# A nanobody against a sugar-phosphate isomerase

The nanobody covered a patch of an RpiB/LacA/LacB family sugar-phosphate isomerase from the Terrabacteria group: a hydrophobic strand, the helices around it, and nearby loops bearing charged side chains. Every complex described here was a computed model and every outcome a prediction, with nothing measured.

Target sequence: MVRPLADAVARGDVERGIFFCGSGIGPAVAANKIPGVRAAVVENEWSARDGVEHVDVNLLTLGERVIGESLAKSIVDAYLSAKVQGGRHERRRDQIRAMESSPRAEREETKLLKGRVP

Starting nanobody: QVQLVESGGGSVQAGGSLRLSCAASGKTSSLQLMGWFRQAPGKEREGVAALIRKIGNPYYADSVKGRFTVSLDNAKNTVYLQMNSLKPEDTALYYCAATNFVYDGLLRRGAYAYWGQGTQVTVSA

Residues were numbered sequentially along each chain, without an antibody numbering scheme. The binder's CDR3 loop made backbone hydrogen bonds with target Arg16 and Ile18, while CDR2 lay against target Phe20 and the helix carrying Lys73 and Asp77. Each mutant was made from, and compared with, the best binder so far, called the working design.

## CDR3 along the target's strand

The first mutant had proline in place of Ile52, glutamate in place of Asp104 and glycine in place of Leu106. Ile52 had touched target Phe20, Asp104 had hydrogen-bonded to the backbone of target Glu15 and Arg16, and Leu106 had rested on target Leu80. The predicted loss was large. The binder could not be placed reliably, and no single change could be blamed.

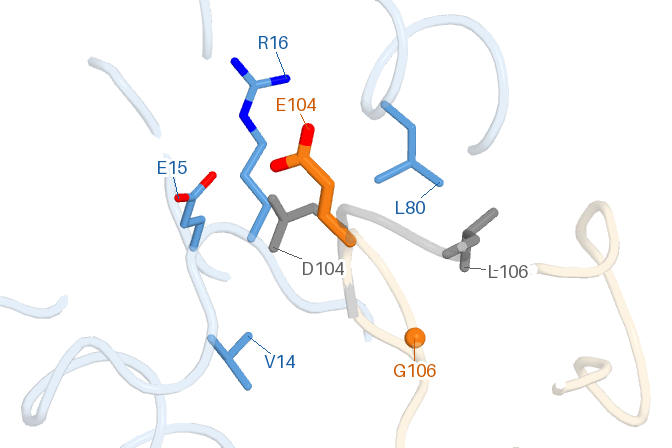
Glutamate in place of Asp104 and glycine in place of Leu106, with old side chains gray, new ones orange, and target Val14, Glu15, Arg16 and Leu80 blue. Each close-up shows one of several predicted models, with close polar atoms joined by dashes; a bond that most other predictions lack is treated as absent in the text.

Leucine was tried in place of Val102, which lay against target Ile18 and paired with its backbone. By the model, this mutant was far less likely to bind, and no dependable complex emerged. Valine branches at its beta carbon and favors an extended backbone, so leucine may have supported the pairing less well.

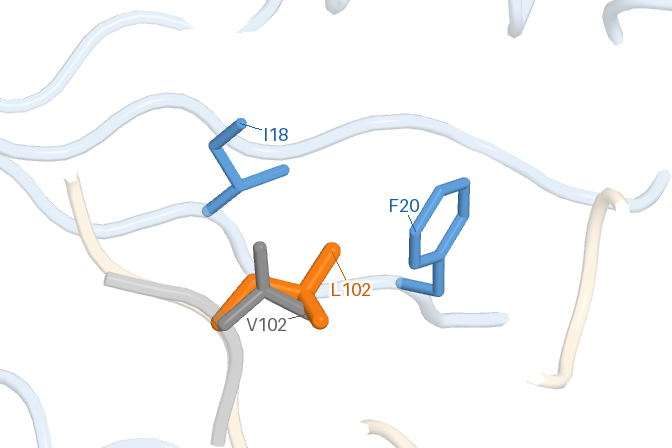
Leucine in place of Val102, beside target Ile18 and Phe20.

Next came alanine in place of Asp104, whose hydrogen bonds to the target backbone came with a negative charge close to target Glu15. The result was a predicted gain, and this became the working design. Ala104 no longer touched Glu15 but kept the packing and backbone pairing with target Arg16. Relief of charge repulsion probably outweighed the lost contacts.

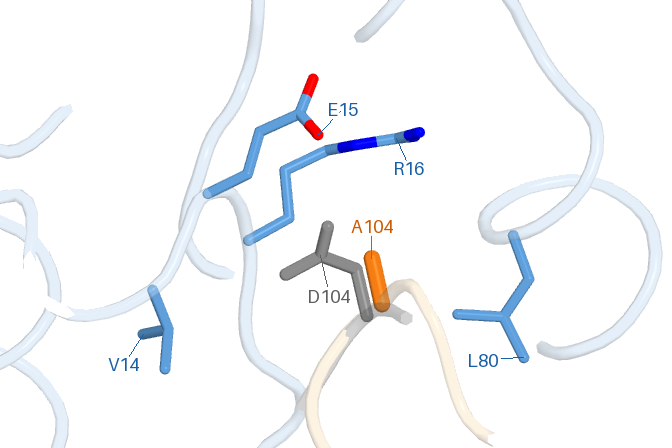
Alanine in place of Asp104, near target Glu15 and Arg16.

## CDR2 and the surrounding helices

One mutant combined leucine in place of Ile52, which touched target Phe20, with aspartate in place of Asn57, which hydrogen-bonded to target Asp77 and the backbone of Lys73. A large predicted loss followed. Leu52 only grazed target Val76, although binder Ile55 gained contact with target Glu69. Asp57 still lay against Lys73, but lacked both hydrogen bonds and probably repelled Asp77.

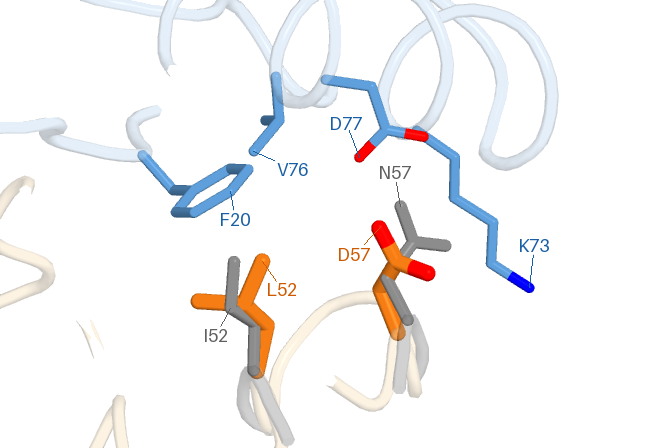
Aspartate in place of Asn57 and leucine in place of Ile52, with target Phe20, Lys73, Val76 and Asp77.

Leucine in place of Ile52 was then joined by glutamate in place of Tyr59 and phenylalanine in place of Tyr103. On the target, Ile52 had touched Phe20, Tyr59 had reached Asp77 and Leu80, and Tyr103 had covered Leu5 and Val14. The model made binding far less likely. Leu52 kept the Phe20 contact here, but Glu59 held nothing steadily and Phe103 met only Val14. Binder Ile55 and Asn57 also lost contacts, suggesting a wider loosening of CDR2.

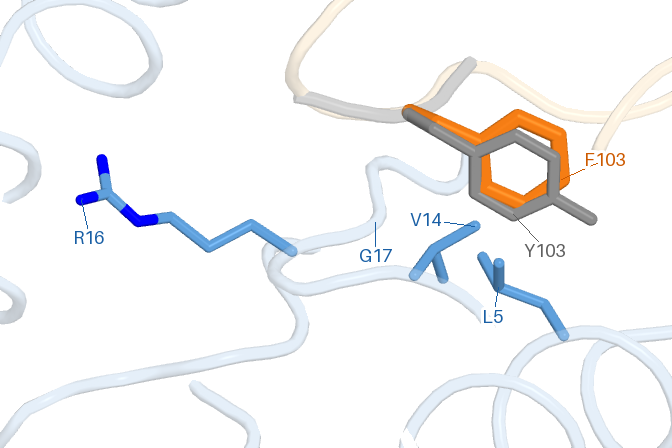
Phenylalanine in place of Tyr103, near target Leu5 and Val14.

Another mutant carried tryptophan in place of Tyr59, leucine in place of Phe101 and tyrosine in place of Leu106. Tyr59 had hydrogen-bonded to target Asp77 and shared target Leu80 with Leu106, while Phe101 had covered target Pro4 and Leu5. This brought a large predicted loss. With no trustworthy arrangement of the chains, crowding around Leu80 remained only a guess.

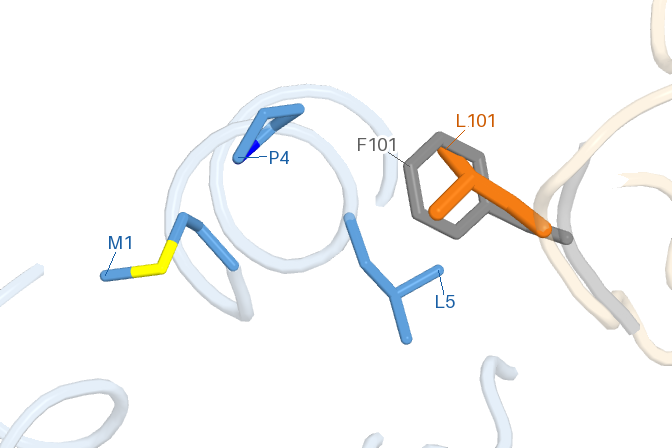
Leucine in place of Phe101, with target Met1, Pro4 and Leu5.

Alanine went in place of Lys54, which touched target Phe20 and formed a salt bridge with target Glu64, and glutamate went in place of Phe101, the partner of target Pro4 and Leu5. The mutant was less likely to bind, by the model. Ala54 retained only Phe20, Glu101 retained only Leu5, and binder Asn57 lost its hydrogen bond to target Lys73. Either the missing salt bridge or a charge on a nonpolar patch could have been responsible.

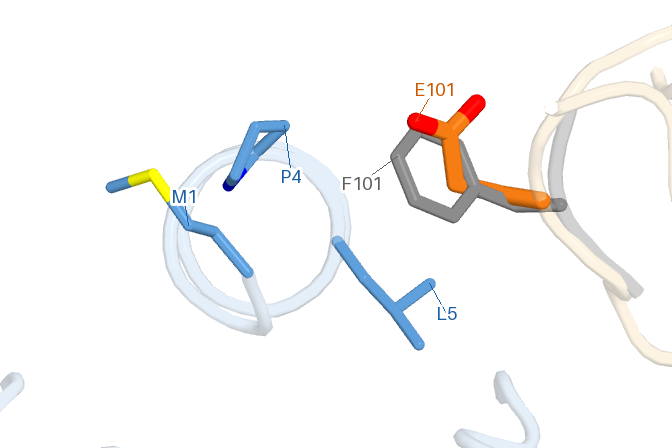
Glutamate in place of Phe101, with target Met1, Pro4 and Leu5.

Leucine in place of Ile52, the neighbor of target Phe20, was also tested alone. The predicted loss was large. Leu52 settled against target Val76 instead, and binder Ile55 lost its packing and hydrogen bond with target Lys73. Side-chain shape here apparently helped to position the loop, and this change could have accounted for much of the loss in both earlier mutants containing it.

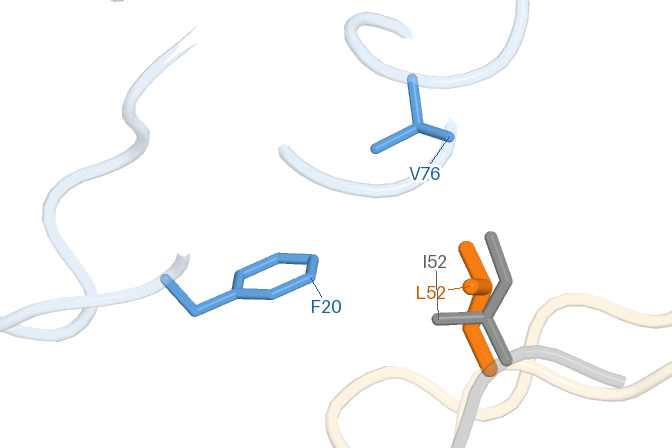
Leucine in place of Ile52, with target Phe20 and Val76.

## The hydrophobic strand and the loop before it

Phenylalanine was put in place of Val102, the backbone partner of target Ile18. Binding became far less likely in the model, which gave no reliable complex to inspect. Like leucine, the ring added bulk without beta branching and may have fitted poorly against the strand.

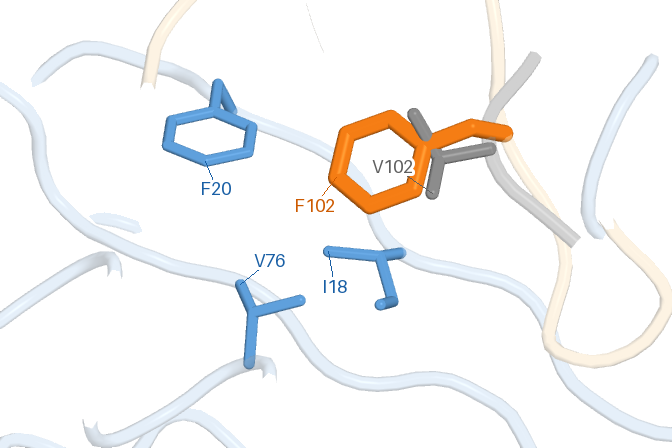
Phenylalanine in place of Val102, with target Ile18, Phe20 and Val76.

The next mutant had leucine in place of Met34, valine in place of Tyr103 and histidine in place of Ala111. Only Tyr103 had made steady contacts, with target Leu5 and Val14. The changes gave a predicted gain, and all three entered the working design. Val103 and His111 both touched Val14, while Leu34, in CDR1, made no steady contact. Packing around Val14 may have improved, but no change could be credited separately.

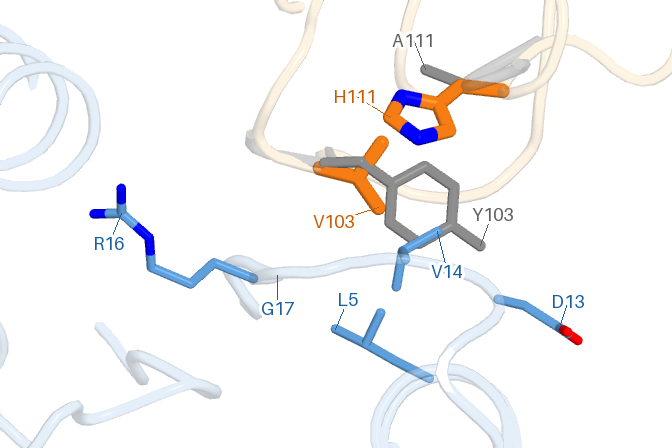
Valine in place of Tyr103 and histidine in place of Ala111, with target Leu5, Asp13 and Val14.

Leucine in place of Phe101 was paired with tyrosine in place of Val102. The old phenylalanine had touched target Pro4 and Leu5, and the valine target Ile18. The outcome was a large predicted loss. Tyr102 kept the backbone bond and also reached target Phe20, while Leu101 lost Pro4. Poorer coverage of that helix, an awkward ring on the strand, or both may have outweighed the added contact.

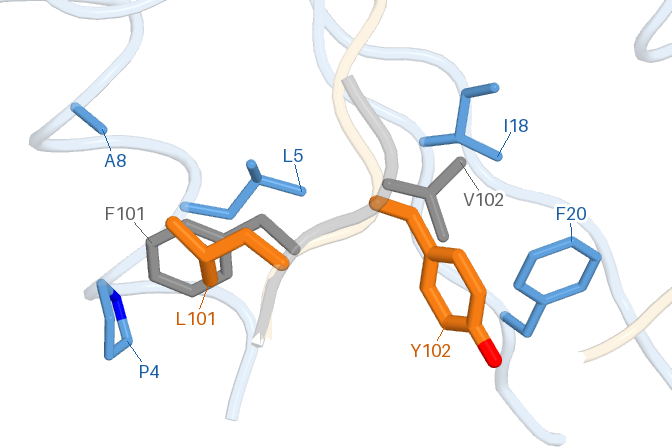
Tyrosine in place of Val102 and leucine in place of Phe101, with target Pro4, Leu5, Ile18 and Phe20.

Alanine in place of Asn57 was paired with isoleucine in place of Val102. The asparagine had touched target Lys73 and hydrogen-bonded to target Asp77, and the valine had lain along target Ile18. This mutant was more likely to bind, by the model, and became the working design. Ile102 kept the Ile18 contacts and added target Phe20, while Ala57 retained only Lys73. Binder Ile55 traded target Val76 for Glu69, and binder Ile52 and Tyr59 lost their packing against target Phe20 and Leu80, respectively. Isoleucine plausibly offered extra reach while preserving beta branching, though its effect was not isolated.

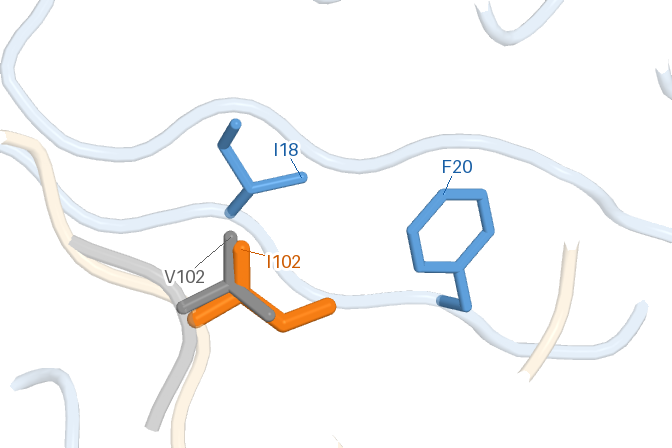
Isoleucine in place of Val102, beside target Ile18 and Phe20.

## Both binder loops and the charged rim

Glutamate in place of Pro58, glutamate in place of Val103 and methionine in place of Leu106 came together. On the target, the old residues had brushed Lys73, touched Val14 and rested on Leu80, respectively. A large loss was predicted. Glu58 and Glu103 kept similar contacts, but Met106 only skimmed target Val76 and Leu80, and binder Ala104 stopped packing against target Arg16. CDR3 may have sat less snugly.

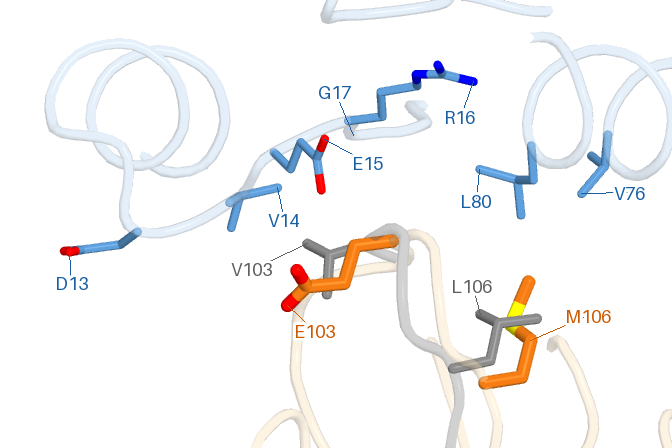
Glutamate in place of Val103 and methionine in place of Leu106, with target Val14, Arg16, Val76 and Leu80.

Glutamate in place of Pro58, which grazed target Lys73, was also combined with tryptophan in place of Ile102, which touched target Ile18 and Phe20. The model rated this mutant far less likely to bind. Glu58 had no steady partner, while Trp102 kept the old contacts and added target Val76. The contacts alone did not explain the loss, though tryptophan was another bulky residue without beta branching.

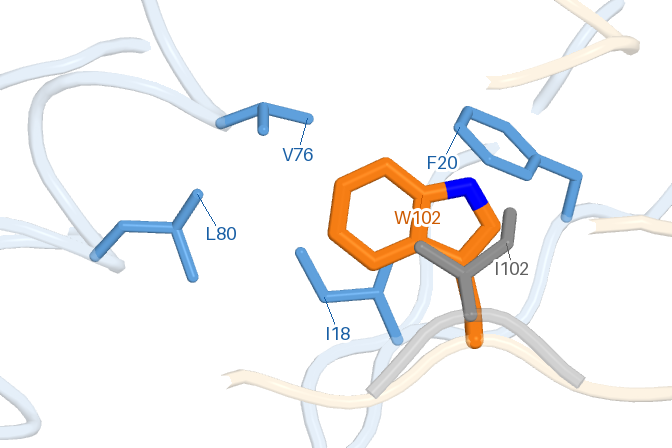
Tryptophan in place of Ile102, with target Ile18, Phe20, Val76 and Leu80.

Another mutant restored three starting residues: asparagine in place of Ala57, aspartate in place of Ala104 and alanine in place of His111. The outgoing residues had touched target Lys73, Arg16 and, by now only faintly, Val14. The predicted loss was large. Asn57 regained its hydrogen bond to target Asp77 and Asp104 formed a salt bridge with Arg16, while Ala111 held nothing. Yet the aspartate again sat near target Glu15, a likely penalty given the earlier gain from removing it alone.

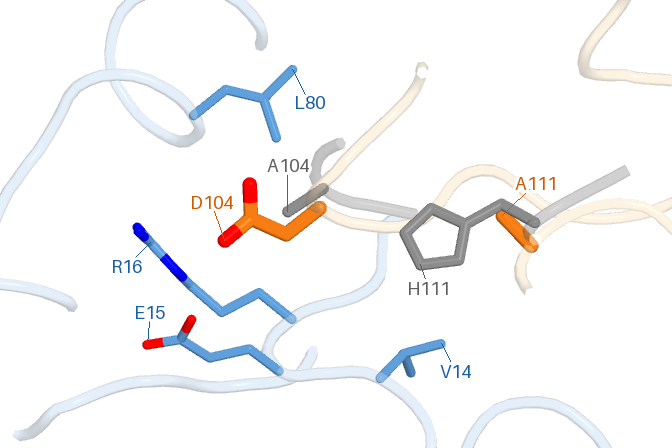
Aspartate in place of Ala104 and alanine in place of His111, with target Val14, Glu15 and Arg16.

Glutamine in place of Pro58 was tried with methionine in place of Tyr59 and alanine in place of Ile102. On the target, the proline had brushed Lys73, the tyrosine had bonded to Asp77, and the isoleucine had spanned Ile18 and Phe20. By the model, binding was far less likely. Gln58 and Met59 made no lasting contact, Ala102 kept only Ile18, and binder Leu106 left target Leu80. Both the missing hydrogen bond and the thinner packing probably contributed.

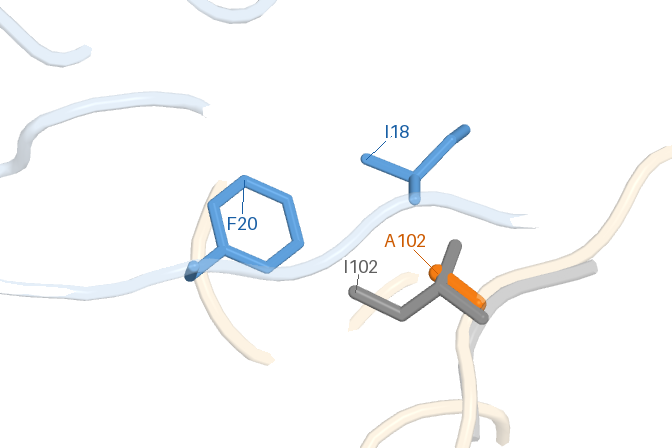
Alanine in place of Ile102, beside target Ile18 and Phe20.

Serine went in place of Ala57, asparagine in place of Phe101 and glycine in place of Leu106. Their target partners had been Lys73, the Pro4 and Leu5 pair, and Leu80, respectively. This produced a large predicted loss. Ser57 scarcely reached target Lys73 and Asp77, and neither Asn101 nor Gly106 held the target steadily. Removing two hydrophobic anchors was the likeliest cause.

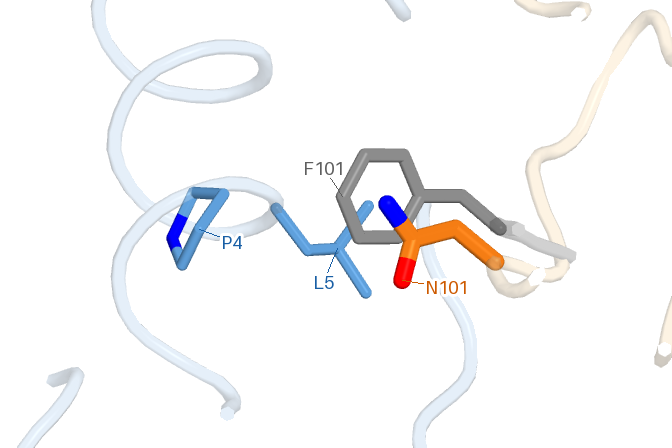
Asparagine in place of Phe101, with target Pro4 and Leu5.

Glutamate in place of Val103, which touched target Val14, was tested alone. The mutant was less likely to bind, by the model. Glu103 still met Val14, but binder Ala104 lost its packing against target Arg16, and CDR2 contacts shifted. An acid may have been unwelcome beside a target loop carrying Asp13 and Glu15. The loss was smaller than with Glu58 and Met106 present, suggesting that at least one of those had added harm.

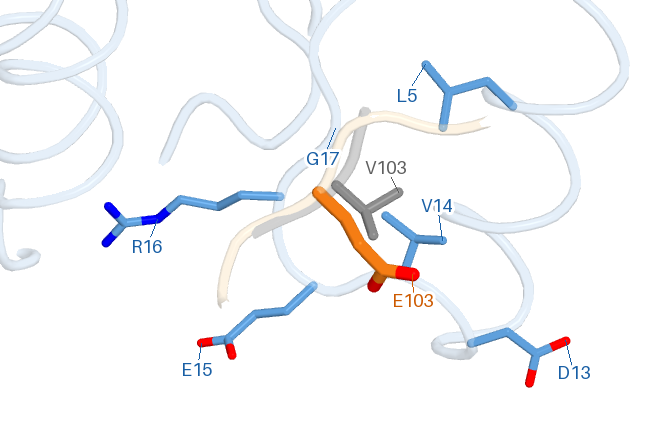
Glutamate in place of Val103, with target Asp13, Val14, Glu15 and Arg16.

## The whole interface

The best design carried Leu34, Ala57, Ile102, Val103, Ala104 and His111. By the model, it was far more likely to bind than the starting nanobody, and its interface was predicted with confidence.

Final nanobody: QVQLVESGGGSVQAGGSLRLSCAASGKTSSLQLLGWFRQAPGKEREGVAALIRKIGAPYYADSVKGRFTVSLDNAKNTVYLQMNSLKPEDTALYYCAATNFIVAGLLRRGHYAYWGQGTQVTVSA

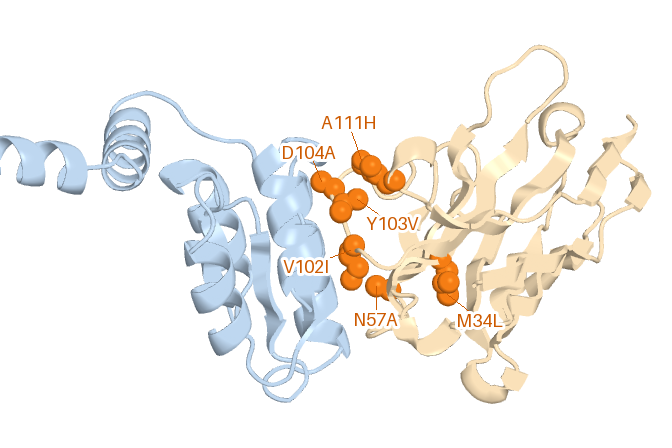
The final complex, with the target pale blue, the binder pale orange and side chains that differ from the start as orange spheres.

The predictions favored a CDR3 whose backbone paired with target Arg16 and Ile18. Binder position 102 suited a beta-branched hydrophobic residue, valine or isoleucine, whereas every mutant with leucine, alanine or an aromatic ring there lost ground. Around it, the favored design had Phe101 over target Pro4 and Leu5, Val103 on target Val14, a small neutral Ala104, and Leu106 on target Leu80.

In CDR2, the predictions favored isoleucine over leucine at 52, along with Lys54 paired with target Glu64, Ala57 against target Lys73 and Tyr59 bonded to target Asp77, although those three positions were changed only in combinations. Binder Ile55, never varied, bridged target Phe20 and the neighboring helix. The features to avoid were acids near the target's own acidic residues, trimmed hydrophobic anchors, and large side chains at 102, even when they added contacts.